# Substitutions in a nanobody against an archaeal CheW-like domain

The binder, a 121-residue nanobody, covers a largely β-stranded surface of an archaeal CheW-like domain-containing protein, where hydrophobic side chains lie among charged ones. All structures and binding effects described here are computed, not measured.

Target sequence: MKILTFSIGNSTYGIDIKYVRQALFRIKIEEYQSGRDYILGVVDIKGTLYPVVDFGMLLKGQESLGEYFIVLTTSNGGFVGKVDSILGIADISERILDSQVSVSDTLSPYVMGAAKVNGKIIFIVDVEKIIEAI

Starting nanobody: EVQLVESGGGTVQPGGSLRLSCEVSGTFFRINAMGWDRQAPGKQRELVATIYSDGSTSYADSVKGRFAISRDKDKNTVYLEMNNLKPEDTAVYYCDVFVQDTRTRNYTRSWGQGTQVTVSS

Backbone model:
Amino acid sequence: MKILTFSIGNSTYGIDIKYVRQALFRIKIEEYQSGRDYILGVVDIKGTLYPVVDFGMLLKGQESLGEYFIVLTTSNGGFVGKVDSILGIADISERILDSQVSVSDTLSPYVMGAAKVNGKIIFIVDVEKIIEAI
Amino acid sequence: EVQLVESGGGTVQPGGSLRLSCEVSGTFFRINAMGWDRQAPGKQRELVATIYSDGSTSYADSVKGRFAISRDKDKNTVYLEMNNLKPEDTAVYYCDVFVQDTRTRNYTRSWGQGTQVTVSS
């Protein structure tokens, strides 16, 4: 599985590249009252409005401090995730085994598993679960 | 914005070999990763091979030991050497790149129009 890797604080996350078209550096977020603390507003990308989600809040319970925004497209719609830094593309040639990786109480319910790549833990984000919740 | 030009596709017999190439051109960009995807008729698009900025490589299990990806560091060109080709390798092969625009710092995934590879007796 080919993933886009990104950071939030000292943690490394990955998203299946099939959901990713681009990651933008700094965007203009327009105010939108959602009643949810992890929704930062909306952004207009080529005439389409996308909700902007703070992945720091959603995945770690604390605001992202970075300036990168991953544009995500699913079969159920699109959204944008705010993250700290883009780290690059990695391959998880081994199967992600959800049942073999313990999700601690400190991990978000939107983490579907983890992989160990070159001694580094990468938490795999469930993009489909996120779009359903927002 | 970058432009991608794929070449080297064609028809071969089983056990044959082909070399695909993809030249990436444009201004104000840095390549983060280069690779090849393929799509057979009626199948989903699948990853074949990737070469990363540090020179490391990855392969789909179905092509390991038969395919080799490489990069010409001077020309922004990626190659796929395909050996011991099988009928199941028949697909349209797409060059797939992840690039950063050095002026805006934005990342974009781009791919070419594809080149046909056909393996038949």
């Amino acid at each position: 599985m080919k993933i886009l890797t990104f950071s939030i604080g000292n943690s490394t996350y990955g998203i299946d590249i099939k959901y990713v078209r681009q990651a933008l550096f700094r965007i203009k977020i327009e105010e939108y009252q959602s009643g949810r603390d992890y929704i930062l507003g909306v952004v207009d990308i080529k005439g389409t409005l996308y909700p902007v989600v703070d992945f720091g809040m959603l995945l770690k319970g604390q605001e992202s401090l970075g300036e990168y925004f991953i544009v995500l497209t699913t079969s159920n719609g699109g959204f944008v995730g705010k993250v700290d830094s883009i780290l690059g593309i990695a391959d998880i040639s081994e199967r992600i085994l959800d049942s073999q990786v313990s999700v601690s109480d400190t991990l978000s319910p939107y983490v579907m598993g983890a992989a160990k790549v070159n001694g580094k833990i990468i938490f795999i984000v469930d993009v489909e679960k996120i779009i359903e919740a927002i | 914005e970058v432009q991608l030009v794929e070449s080297g596709g064609g028809t071969v017999q089983p056990g044959g070999s082909l070399r695909l190439s993809c030249e990436v051109s444009g201004t104000f960009f840095r390549i983060n990763a280069m690779g090849w995807d393929r799509q057979a008729p009626g199948k989903q698009r699948e990853l074949v091979a990737t070469i990363y900025s540090d020179g490391s490589t990855s392969y789909a299990d179905s092509v390991k030991g038969r395919f080799a990806i490489s990069r010409d560091k001077d020309k922004n060109t990626v190659y796929l050497e395909m050996n011991n080709l099988k009928p199941e390798d028949t697909a349209v092969y797409y060059c797939d790149v992840f690039v950063q625009d050095t002026r805006t710092r934005n990342y974009t995934r781009s791919w070419g129009q594809g080149t046909q590879v056909t393996v038949s007796s």

Numbering is sequential along each chain, not by an antibody scheme. Initially, the binder's CDR3 runs along target residues R21 to F25, while its CDR1 and CDR2 meet the target's I89 to D91. Each mutant is built on and compared with the incumbent, the best design so far.

## Y107V and R109W

Y107V with R109W gives a far worse predicted binder. In the incumbent, Y107 pairs its backbone with target A23 and rests against A23, Y68 and I86, while R109 hydrogen-bonds to the backbones of target I17 and R21. The mutant has no reliable docked position. Valine may be too short to replace the ring, but the two CDR3 changes cannot be separated.

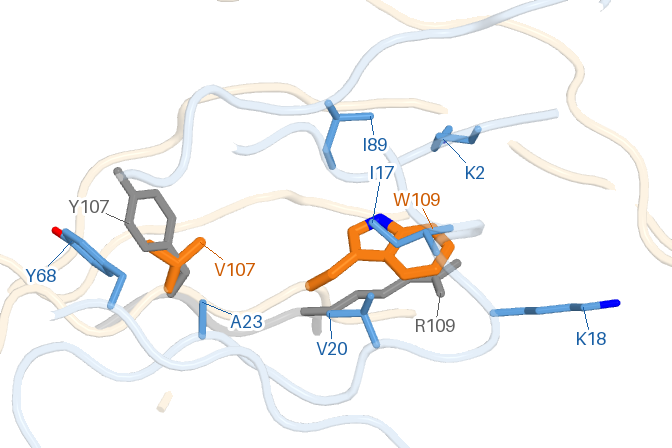
Y107V and R109W near target I17, A23 and Y68, with old side chains gray, new ones orange and target residues blue. Here and below, any dashes link polar atoms that lie close in one sampled model; some don't hold up in repeat predictions, and the text doesn't count them.

## Y59P and F98W

For Y59P with F98W, the computed verdict is a large loss. The binder's Y59, in CDR2, has no lasting target contact, whereas F98, in CDR3, lies against target L4 and I89. The mutant cannot be placed with confidence. Proline could distort the backbone, or the larger indole could fit poorly.

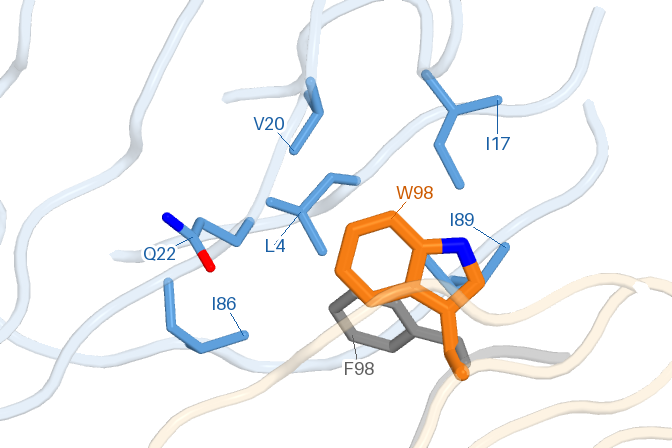
F98W with target L4, I17, V20 and I89.

## R105L

The binder is altered by R105L, and its predicted grip loosens. Leucine keeps this CDR3 position's contact with target F25 and its backbone hydrogen bond to Y68. The losses appear in CDR2, where Y52 leaves target A90 and S58 leaves D91. The local contacts do not explain the result.

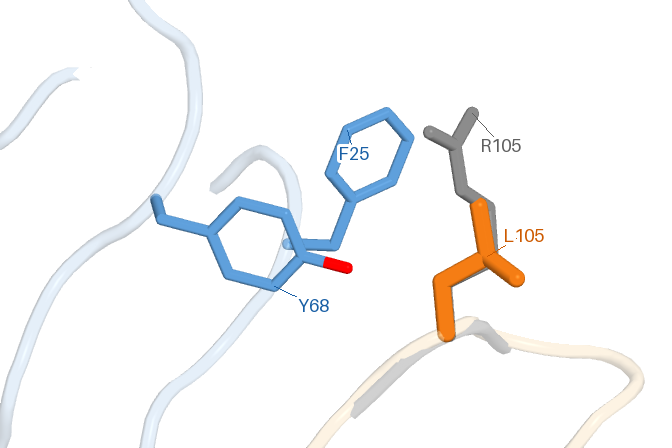
R105L beside target F25 and Y68.

## T104L and Y107L

T104L with Y107L yields a much poorer binder in the model. The incumbent's T104 only grazes target F25, while its Y107 spans A23, Y68 and I86. No dependable complex emerges. Leucine is hydrophobic but lacks a flat aromatic face, which may matter at 107, although T104L could also contribute.

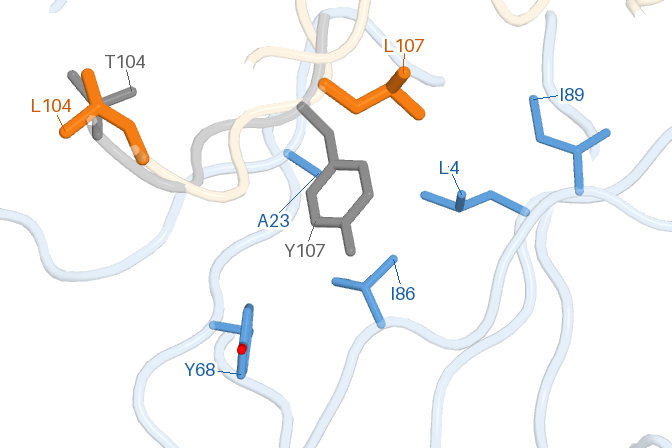
T104L and Y107L near target A23, Y68 and I86.

## T104S and Y107P

The prediction for T104S with Y107P is a heavy loss, and the binding mode is undefined. Serine merely trims a peripheral binder residue. Proline removes both the ring at 107 and the amide hydrogen available for backbone pairing with target A23, making it the likelier cause.

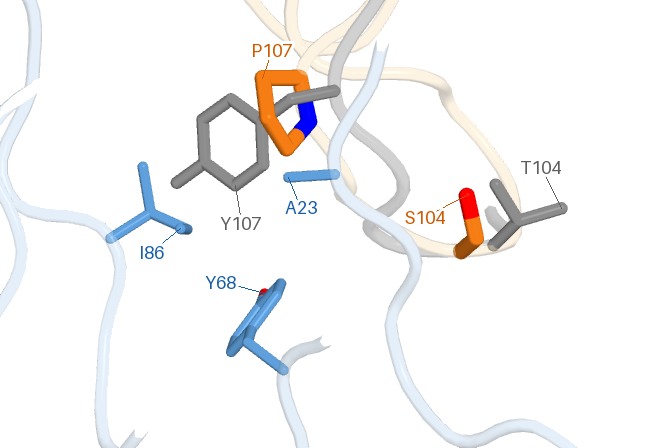
T104S and Y107P laid onto the incumbent's pose, with target A23, Y68 and I86.

## A33T and D96A

Introducing A33T and D96A greatly weakens the modelled grip. The binder's A33, in CDR1, sits against target I89, and D96, in CDR3, just reaches target K2. The mutant finds no convincing placement. A branched threonine may crowd I89, and alanine removes a negative charge near the lysine.

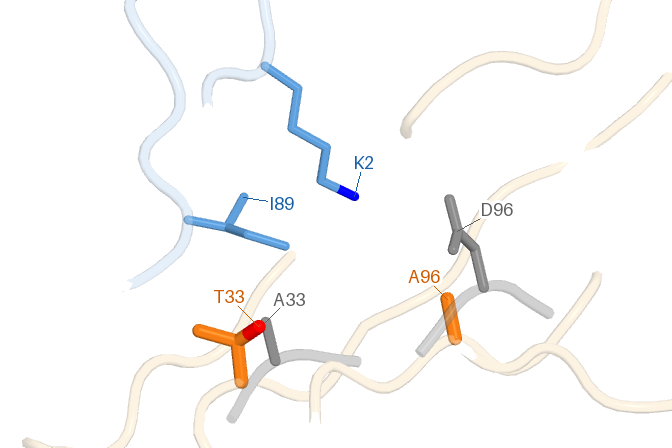
A33T and D96A with target K2 and I89.

## R109P

R109P gives a better predicted binder. The arginine's hydrogen bonds to target I17 and R21 give way to proline contacts with I17, V20 and R21. Elsewhere, binder S58 gains a hydrogen bond to target D91, and T108 gains one to Q22. Binder T50 loses its bond to target K2, Y52 leaves A90, and W111 leaves R21.

The compact ring plausibly suits the hydrophobic I17 and V20 and may stiffen CDR3. R109P is carried forward.

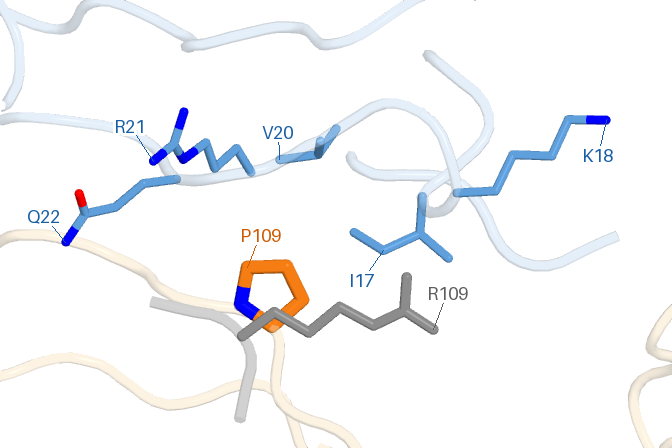
R109P against target I17, V20 and R21.

## S58T and F98W

For S58T with F98W, the computed result is a large loss. In CDR2, T58 touches target D91 without the serine's hydrogen bond. W98 keeps target I89 but exchanges L4 for I17 and V20.

Binder Y52 gains contact with target A90 and D91 but loses its hydrogen bond to the D91 backbone. The bonds from binder R105 to target Y68 and from T108 to Q22 also disappear. Such scattered changes suggest that the binder shifts, perhaps to accommodate the indole.

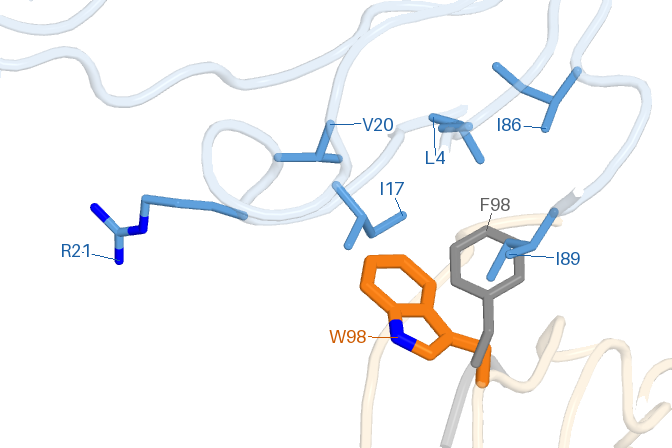
F98W among target L4, I17, V20 and I89.

## Q100V and Y107I

With Q100V and Y107I, the expected grip is much looser. The binder's Q100, in CDR3, only brushes target Y68, which Y107 contacts along with A23 and I86. No trustworthy arrangement results. Loss of the aromatic ring is again a plausible cause, though not an isolated one.

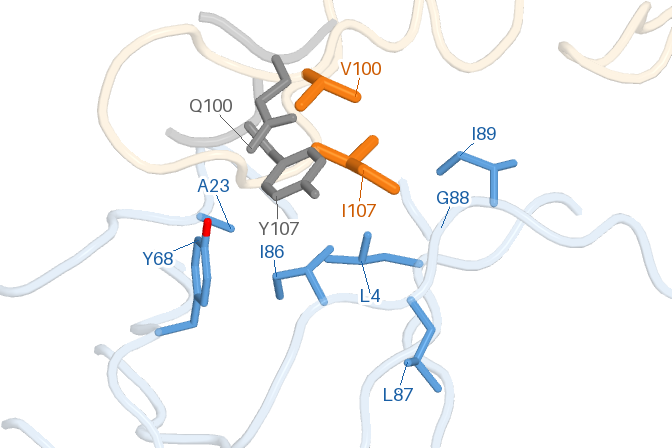
Q100V and Y107I laid onto the incumbent's pose, with target A23, Y68 and I86.

## N32T and S58T

N32T with S58T makes a better binder by prediction. In CDR1, N32 skims target G88 and I89, whereas T32 has no persistent contact. T58 keeps the serine's contact and hydrogen bond with target D91, and binder T50 now bonds to D91 too. Added hydroxyl support for this aspartate may explain the gain, but neither substitution can be credited alone. Both are carried forward.

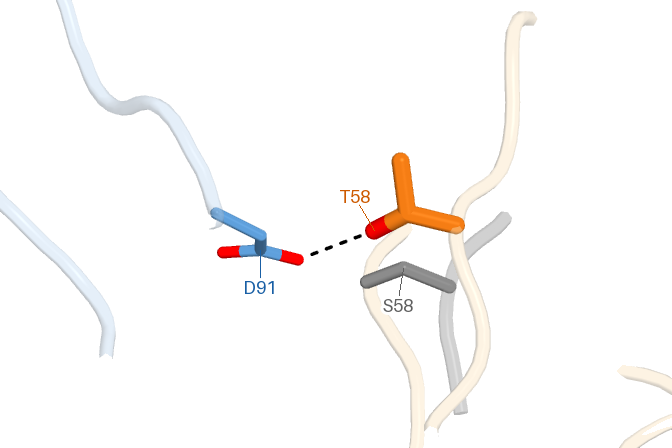
S58T beside target D91.

## F98W

For F98W alone, the modelled verdict is a large loss. The incumbent's F98 contacts target L4, I86 and I89, while W98 contacts I17, V20, Q22 and I89. Binder Y52 gains contact with target D91, but T50 and Y52 lose their hydrogen bonds to it, and framework L47 loses touch with it. In this background, the indole's new contacts apparently do not repay those surrendered.

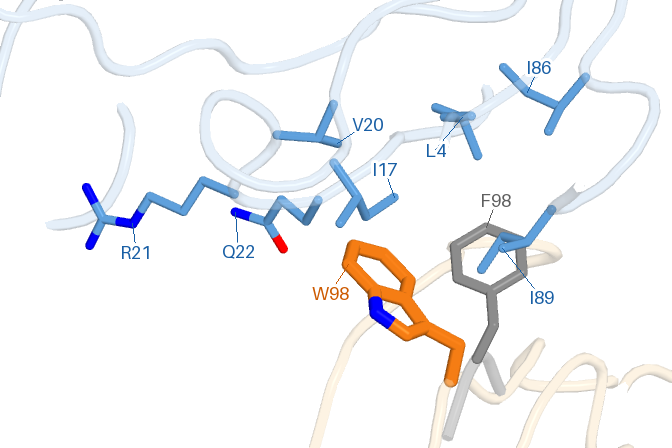
F98W with target L4, I17, V20, Q22, I86 and I89.

## T58R and D96S

Changing the binder by T58R and D96S loosens its predicted grip. R58 gives up the threonine's hydrogen bond and only skirts target D91 and V117, despite a charge complementary to D91. The incumbent's D96 forms a salt bridge with target K2, which S96 reduces to a hydrogen bond, although binder D37 takes up a salt bridge with K2. Either change could account for the loss.

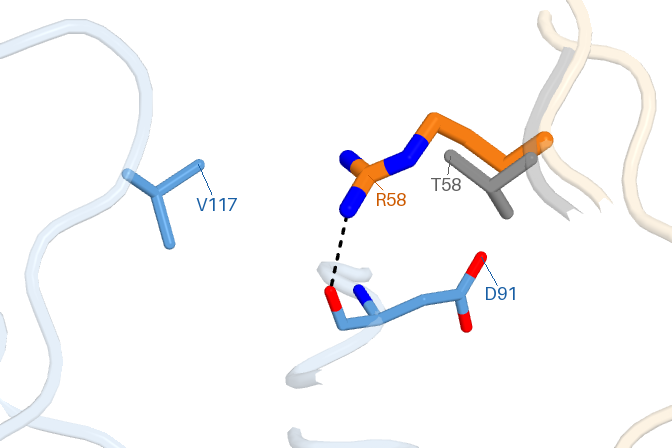
T58R near target D91 and V117.

## Y107I and P109S

Y107I with P109S produces a far worse computed binder, with no credible docking. The substitutions remove the ring lying against target A23, Y68 and I86 and the proline lying against I17 and V20. Both hydrophobic patches probably lose cover.

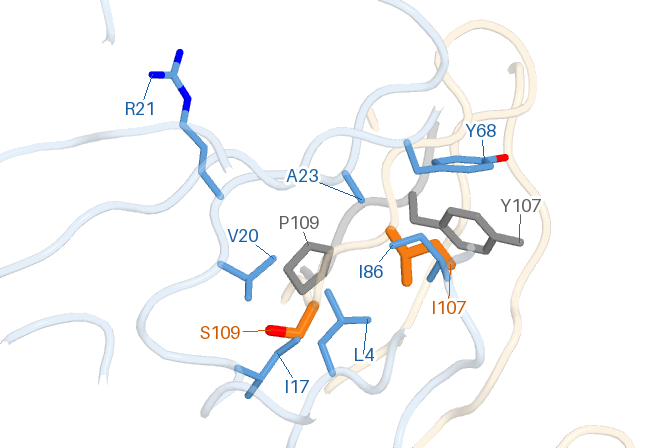
Y107I and P109S laid onto the incumbent's pose, with target I17, V20, A23, Y68 and I86.

## Q100E

The prediction for Q100E is a severe loss, with the binder's position left uncertain. Its Q100 makes only marginal contact with target Y68, which does not explain so large an effect. Glutamate is nearly the same size, so the new charge or the lost amide donor may be responsible.

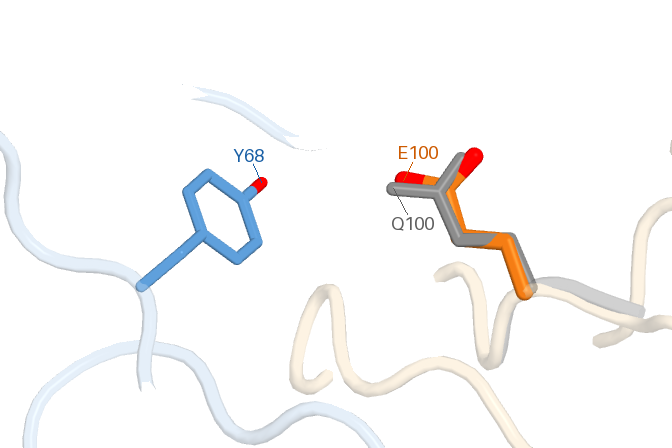
Q100E beside target Y68.

## T32L and F98W

The binder is altered by T32L and F98W, and its modelled grip tightens. L32 lies against target G88 and I89, where T32 had no stable contact. W98 again trades target L4 and I86 for I17, V20 and Q22 while keeping I89. As with F98W alone, binder Y52 gains contact with target D91, L47 leaves it, and the T50 and Y52 hydrogen bonds to it are lost. Binder R105 now also rests against target Y68.

This mutant differs from the much poorer F98W single mutant only by T32L, so leucine makes the difference, probably by extending hydrophobic cover around I89. Whether W98 itself helps is unknown, since L32 is never paired with F98. Both substitutions are kept.

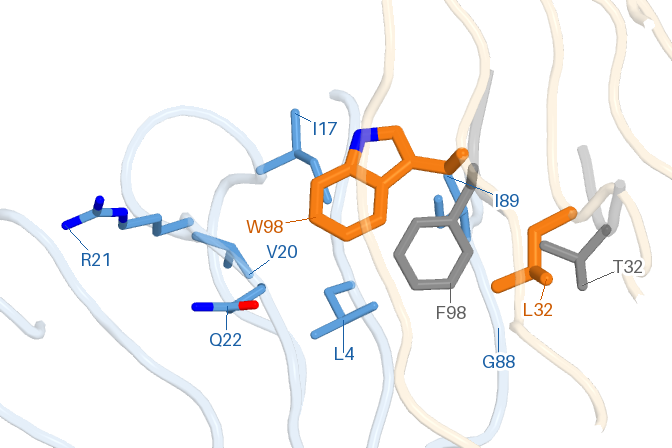
T32L and F98W with target I17, V20, Q22, G88 and I89.

## The final design

The best design carries N32L, S58T, F98W and R109P. It is predicted to bind far better than the starting nanobody, with a confidently modelled interface.

Final nanobody: EVQLVESGGGTVQPGGSLRLSCEVSGTFFRILAMGWDRQAPGKQRELVATIYSDGSTTYADSVKGRFAISRDKDKNTVYLEMNNLKPEDTAVYYCDVWVQDTRTRNYTPSWGQGTQVTVSS

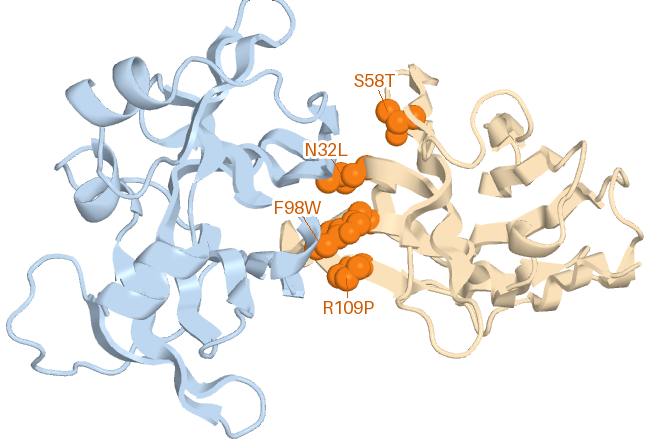
The final complex, with the target pale blue, the binder pale orange and side chains that differ from the start as orange spheres.

## What the target asks of a binder

The predictions favor hydrophobic cover around target I89, supplied by leucine at binder position 32, a small alanine at 33, tyrosine at 52 and an aromatic residue at 98. Tryptophan at 98 is favored only alongside L32. Near target I17 and V20, proline is preferred to arginine at 109.

They also favor keeping CDR3 along target A23 to F25, with binder R105 against F25 and Y68, N106 bonded to the F25 backbone, and Y107 paired with A23 and touching Y68 and I86. Every mutant lacking Y107 fares far worse, though each carries a second change. Among polar sites, the favored designs place a small hydroxyl residue at binder position 58 beside target D91, aspartate at 96 opposite K2, and glutamine at 100.

The clearest substitutions to avoid are R105L, Q100E and F98W without L32. Paired changes also argue, less directly, against non-aromatic residues at 107, arginine at 58 and removal of the charge at 96.